The target was a DUF86 domain-containing protein from Pseudomonadota.

Target sequence: MSTEYRIPDYLEKIRGLCLDIQAFIDGVSLEEFLDDKCIENAVAMSLIAMGEIVTVIHHKHPEFLLEHKHIPWKYMRGMRNIIAHGYFELDFEVIYETANESIPELLTQINELIDKLDK

Starting nanobody, numbered sequentially along the chain: QVQLVESGGGLVQTGDSLRLSCAASGRTSGIQGMGWFRQAPGKERELVAAIRSLSGRTYYADFAKGRFTISRDNAKNMLYLRMSSLKPEDTAVYYCAALGPFSGSFSVEDINYWGQGTQVTVSS

Folding the sequences together gives this model.
Amino acid sequence: MSTEYRIPDYLEKIRGLCLDIQAFIDGVSLEEFLDDKCIENAVAMSLIAMGEIVTVIHHKHPEFLLEHKHIPWKYMRGMRNIIAHGYFELDFEVIYETANESIPELLTQINELIDKLDK
Amino acid sequence: QVQLVESGGGLVQTGDSLRLSCAASGRTSGIQGMGWFRQAPGKERELVAAIRSLSGRTYYADFAKGRFTISRDNAKNMLYLRMSSLKPEDTAVYYCAALGPFSGSFSVEDINYWGQGTQVTVSS
Repeated sequence: MSTEYRIPDYLEKIRGLCLDIQAFIDGVSLEEFLDDKCIENAVAMSLIAMGEIVTVIHHKHPEFLLEHKHIPWKYMRGMRNIIAHGYFELDFEVIYETANESIPELLTQINELIDKLDK
Repeated sequence: QVQLVESGGGLVQTGDSLRLSCAASGRTSGIQGMGWFRQAPGKERELVAAIRSLSGRTYYADFAKGRFTISRDNAKNMLYLRMSSLKPEDTAVYYCAALGPFSGSFSVEDINYWGQGTQVTVSS
């Protein structure tokens, strides 16, 4: 069994995490999110996993990230670092805003990119 | 992809008030927050005030508290800074700024989009 992933495999993982996050907060208001540690942690962990995938792409395929600068790769890695290194000081309003505002746009961008690579 | 255009700067006297405006255009759907920064000659760019897009939560630098008010008009894609009781030390270029997707803070390094700046000069 091969453990080596190609760029489309990494993009599919990012897409899956976007869909998971959308499912976790579907119908969940900011107020409800801030009162639900389980949902908070599910979203936070998904954002960590996403940033780790971007870190792997950065190390193995840095030219790919440079070719697609319209996707916020740097800030996705930055979000992972904020969560991983400052969890107890984390502003969960920012986590919710990322899930509610950033994830839909990223999903659109990832879908477009996956479509381009299938050619 | 986002363009920010400031207006409202100028020369005023100590104690005056001034309102800065910033028009945002382009692909604004991913903006998570907007703010005002300033840079005086020989100093680093610093946060003045900011507002998060979804919550509307506002942030102010200590020097701005009680004197400056940030606000926005979502229908017009406008950001405002009302400055009152202006002092000579408020003299600076004021920049409109916007946070893009996944940005976690209003630090200078996290800002995705900058305006060209508008000069505010406060004479004694």

All structures and binding effects described here were computed predictions, not experimental measurements.

The first variant changed the binder's Q to E at position 32 and N to A at position 112. In CDR1, Q32 had rested against target E101 and hydrogen-bonded to target S102; in CDR3, N112 had contacted target Y75. The pair was predicted to be harmful, and the starting design remained the parent. No reliable pose emerged to show which mutation was responsible.

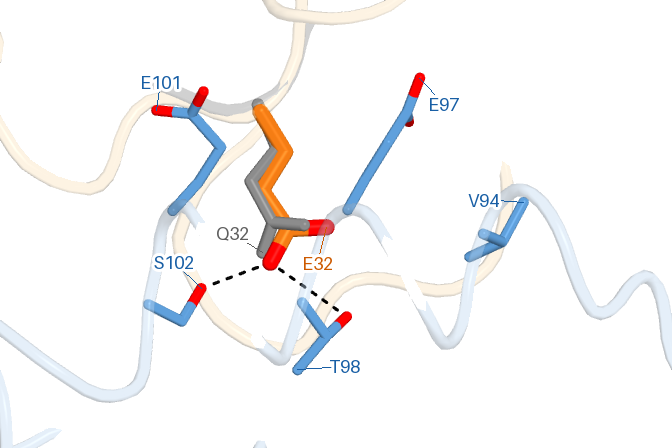
Q to E at position 32, with the old side chain gray, the new one orange, and target residues including E101 and S102 blue. Dashes in these pictures mark polar contacts in a single prediction; a bond that most other predictions lack is treated as absent in the text.

Next came R to L at position 57 in CDR2 and D to I at position 110 in CDR3. R57 had formed salt bridges with target D91 and E93, while D110 had only grazed target Y75. The predicted effect was harmful. The binder's placement became uncertain, possibly because leucine could not pair with those acidic residues.

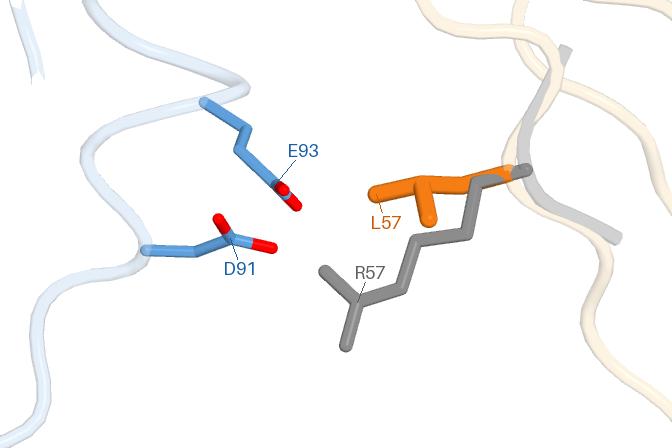
R to L at position 57, beside target D91 and E93.

Q to Y at position 32 was paired with I to V at position 111, altering the contact with target E101 and S102 and a marginal one with target Y75. This variant was predicted to be harmful. It had no dependable pose, though tyrosine may have been too bulky for glutamine's site.

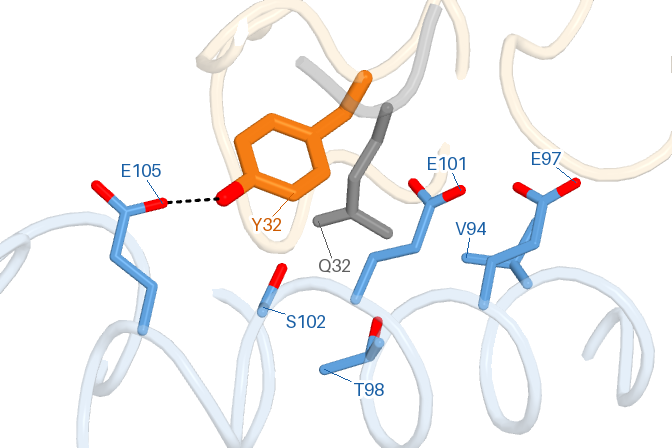
Q to Y at position 32, near target T98, E101 and S102.

Two CDR3 mutations followed, S to D at position 103 and D to Y at position 110. Both old residues had brushed target Y75, and S103 also target V94. Together the mutations were predicted to be harmful. The pose was unresolved, and such faint contacts did not explain the loss.

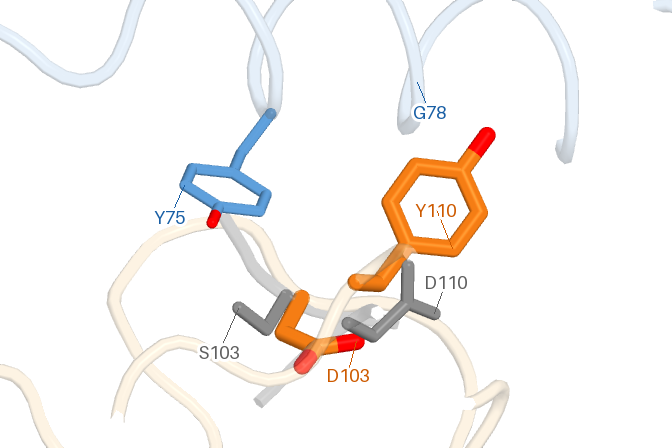
S to D at position 103 and D to Y at position 110, with target Y75 and G78.

Another variant combined P to R at position 101 with F to L at position 102. P101 had touched target S102. F102 had nestled among target M50, P72, Y75, M76, T98, I103 and L106, its backbone hydrogen-bonded to target S102. The combination was predicted to be very harmful and gave no trustworthy pose. Leucine may have underfilled this largely hydrophobic pocket, although the new arginine could also have contributed.

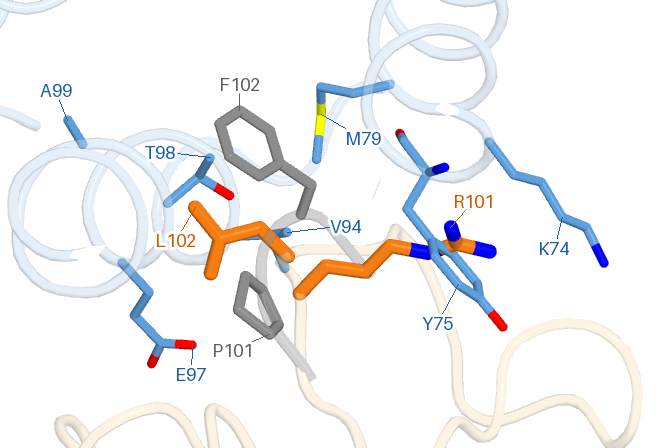
P to R at position 101 and F to L at position 102, overlaid on the parent's pose near target Y75, M79 and T98.

Q to E at position 32 returned, with L to V at position 54 and S to T at position 55 in CDR2. Q32 had contacted target E101 and S102, L54 had lain against target Y96 and E97, and S55 had hydrogen-bonded to that same E97. Predicted to be helpful, this variant became the parent.

E32 hydrogen-bonded to target T98 as well as S102. V54 added contacts with target N100 and E101 and a backbone hydrogen bond to target E97, while T55 kept serine's bonds and reached target L30. Binder S29, G30 and S53 gained hydrogen bonds to target E105, E101 and E97, respectively. In exchange, binder R52 lost its salt bridge to target E97, and binder P101 and N112 eased away from target S102 and Y75. The beta-branched valine and threonine may have settled CDR2 against the target helix, but no mutation was isolated, and E32 had also appeared in a harmful pair.

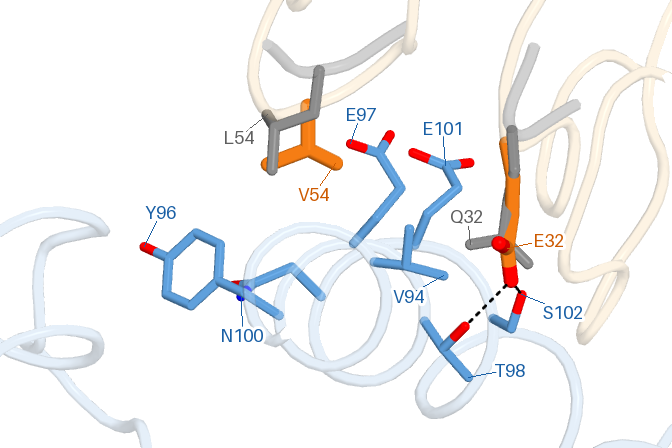
Q to E at position 32 and L to V at position 54, with target Y96, E97, T98 and S102.

The next mutations were S to T at position 29, E to Y at position 32 and S to R at position 53. S29 had hydrogen-bonded to target E105, E32 to target T98 and S102, and the S53 backbone to target E97. Their predicted effect was severely harmful. No clear pose remained; larger side chains may have crowded this polar network.

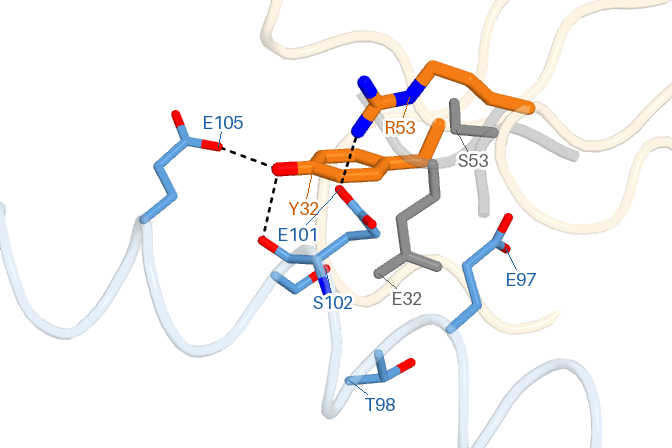
E to Y at position 32 and S to R at position 53, near target E97, T98 and S102.

G to S at position 30 accompanied F to Y at position 102. The G30 backbone had bonded to target E101, and F102 had occupied the hydrophobic pocket. This pair was predicted to be very harmful, leaving the pose in doubt. Burying a hydroxyl may have been costly, as may losing glycine's backbone freedom.

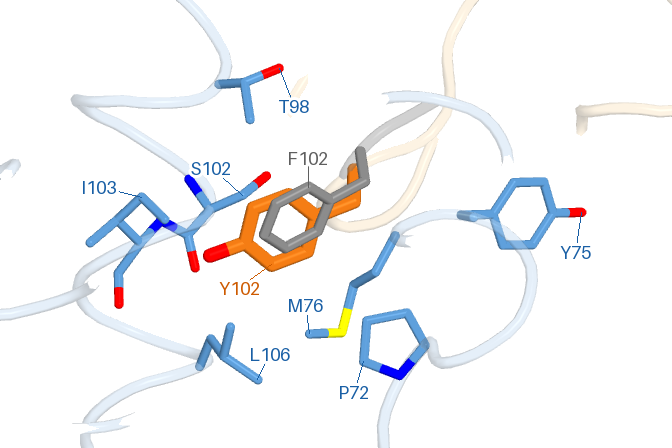
F to Y at position 102, overlaid on the parent's pose among target Y75, M76, I103 and L106.

One variant carried Y to R at position 59, P to D at position 101 and D to Y at position 110. Y59 had lacked a steady contact, P101 had rested on target P72, and D110 had skimmed target Y75. It was predicted to be strongly harmful. Without a reliable pose, repulsion between the new aspartate and target E105 was only a possibility.

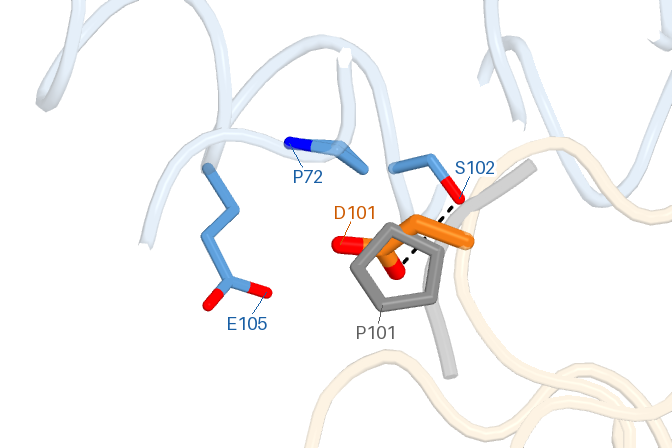
P to D at position 101, with target P72, S102 and E105.

R to K at position 27, G to A at position 30 and V to I at position 54 were tried together. R27 had formed a salt bridge with target E105, G30 had bonded to target E101, and V54 had met target Y96, E97, N100 and E101. Though chemically conservative, the set was predicted to be very harmful. No firm pose emerged, suggesting tight shape requirements at one or more of these sites.

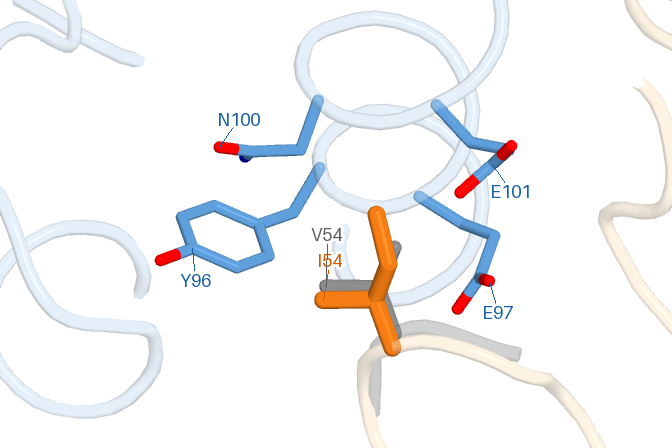
V to I at position 54, overlaid on the parent's pose beside target Y96, E97, N100 and E101.

Then came R to S at position 27, T to A at position 55 and R to H at position 57. The arginines had paired with target E105 and D91, respectively, and T55 had touched target L30 and bonded to target E97. This variant was predicted to be highly harmful. Its placement was uncertain, plausibly because several target carboxylates lost their partners at once.

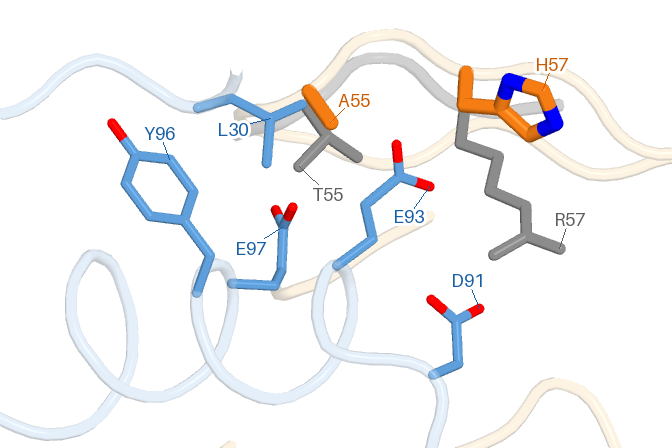
T to A at position 55 and R to H at position 57, with target L30, D91, E93 and E97.

P to E at position 101 was joined by N to D at position 112. The proline had contacted target P72, and the asparagine had scarcely reached target Y75. The predicted effect was very harmful. No convincing pose formed, and the added negative charge may have been unwelcome on this acidic face.

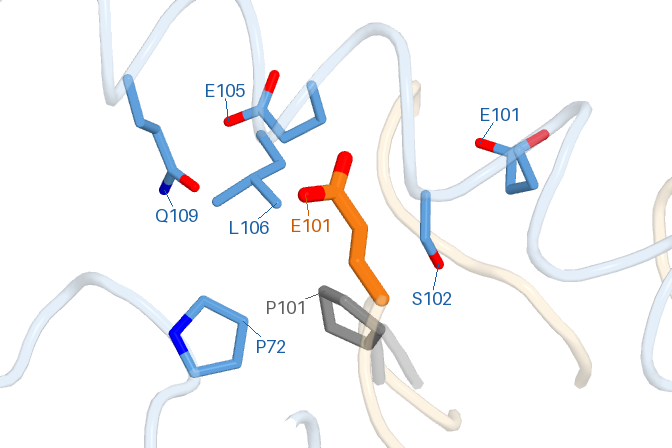
P to E at position 101, overlaid on the parent's pose near target P72, E101 and E105.

I to L at position 31 came with P to M at position 101. I31 had grazed target E101, while P101 had leaned on target P72. The pair was predicted to be helpful and was carried forward. M101 kept that contact and extended to target S102, E105 and L106, whereas L31 remained peripheral. Binder R27 gained a salt bridge to target E112, and binder S53 a contact with target E101. Methionine's flexible, uncharged chain seemed the likelier contributor, fitting the poor showing of variants with R, D or E there, but it was not tested alone.

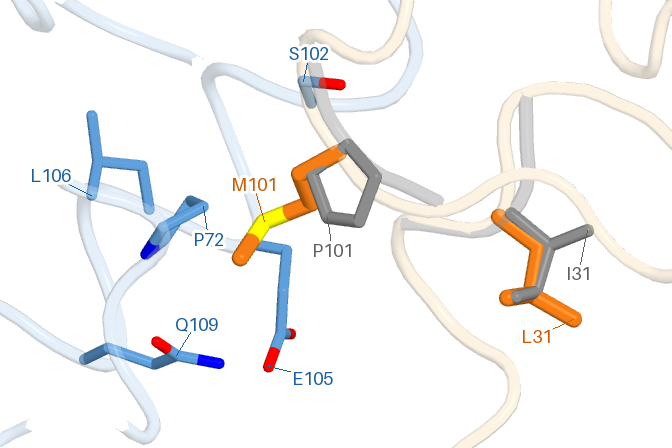
P to M at position 101 and I to L at position 31, with target P72, S102, E105 and L106.

A CDR3 variant combined G to M at position 104, S to E at position 107 and N to T at position 112. G104 had lightly touched target V94 and N112 target Y75; S107 had no consistent partner. These mutations were predicted to be helpful, giving a new parent. M104 lay against target M79, I82 and V94, while E107 and T112 gained no contacts. Covering that hydrophobic patch was a plausible reason, although the mutations were not separated.

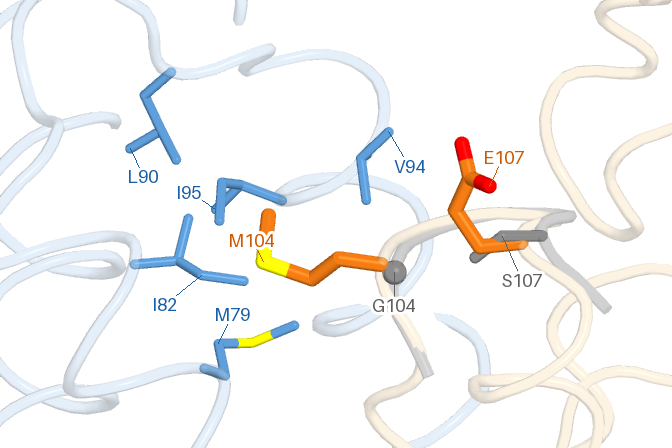
G to M at position 104 and S to E at position 107, with target M79, I82 and V94.

G to R at position 30, R to K at position 57 and M to G at position 101 followed. G30 had bonded to target E101, R57 had bridged target D91 and E93, and M101 had spanned target P72, S102, E105 and L106. The set was predicted to be very harmful and was dropped. With the pose unresolved, lost packing, lysine's shorter reach and the replacement of glycine were all possible causes.

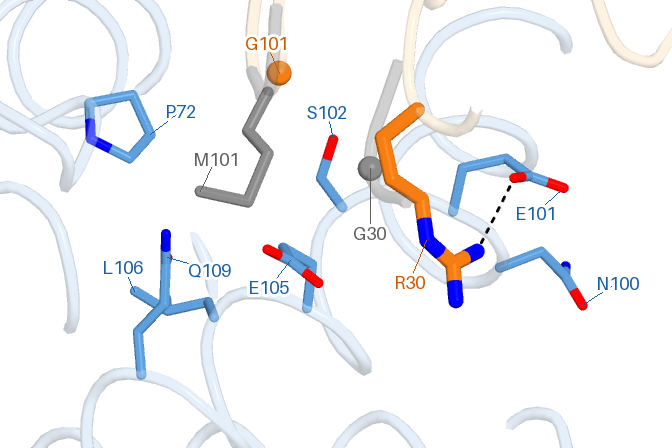
M to G at position 101 and G to R at position 30, near target P72, E101, E105 and L106.

The best design carried L31, E32, V54, T55, M101, M104, E107 and T112. It was predicted to be far better than the start, with a confidently modelled interface.

Final sequence: QVQLVESGGGLVQTGDSLRLSCAASGRTSGLEGMGWFRQAPGKERELVAAIRSVTGRTYYADFAKGRFTISRDNAKNMLYLRMSSLKPEDTAVYYCAALGMFSMSFEVEDITYWGQGTQVTVSS

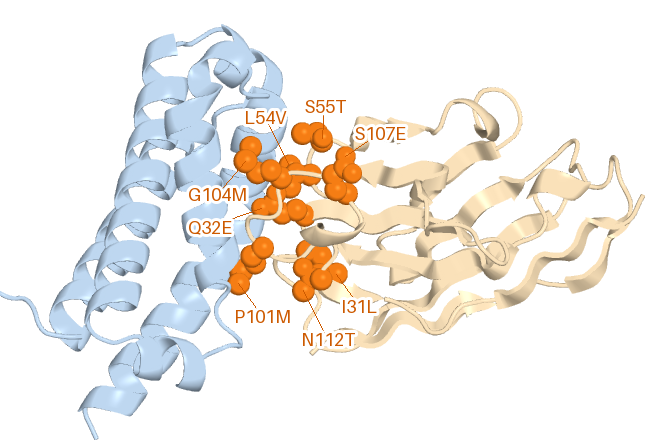
The final complex, with the target pale blue, the binder pale orange and side chains that differ from the start as orange spheres.

Overall, the predictions favored a hydrophobic CDR3 surface, with phenylalanine at binder position 102 filling the pocket and methionines at 101 and 104 extending the contact. Around it, they favored arginines at 27 and 57 facing target carboxylates, a hydrogen-bonding glutamate at 32, and compact residues at 30 and 53 to 55, whose backbones bonded to target E101 and E97. The changes to avoid, each seen only in combination with others, were replacing binder F102, G30, R27 or R57, placing tyrosine at 32, and putting a charge at 101.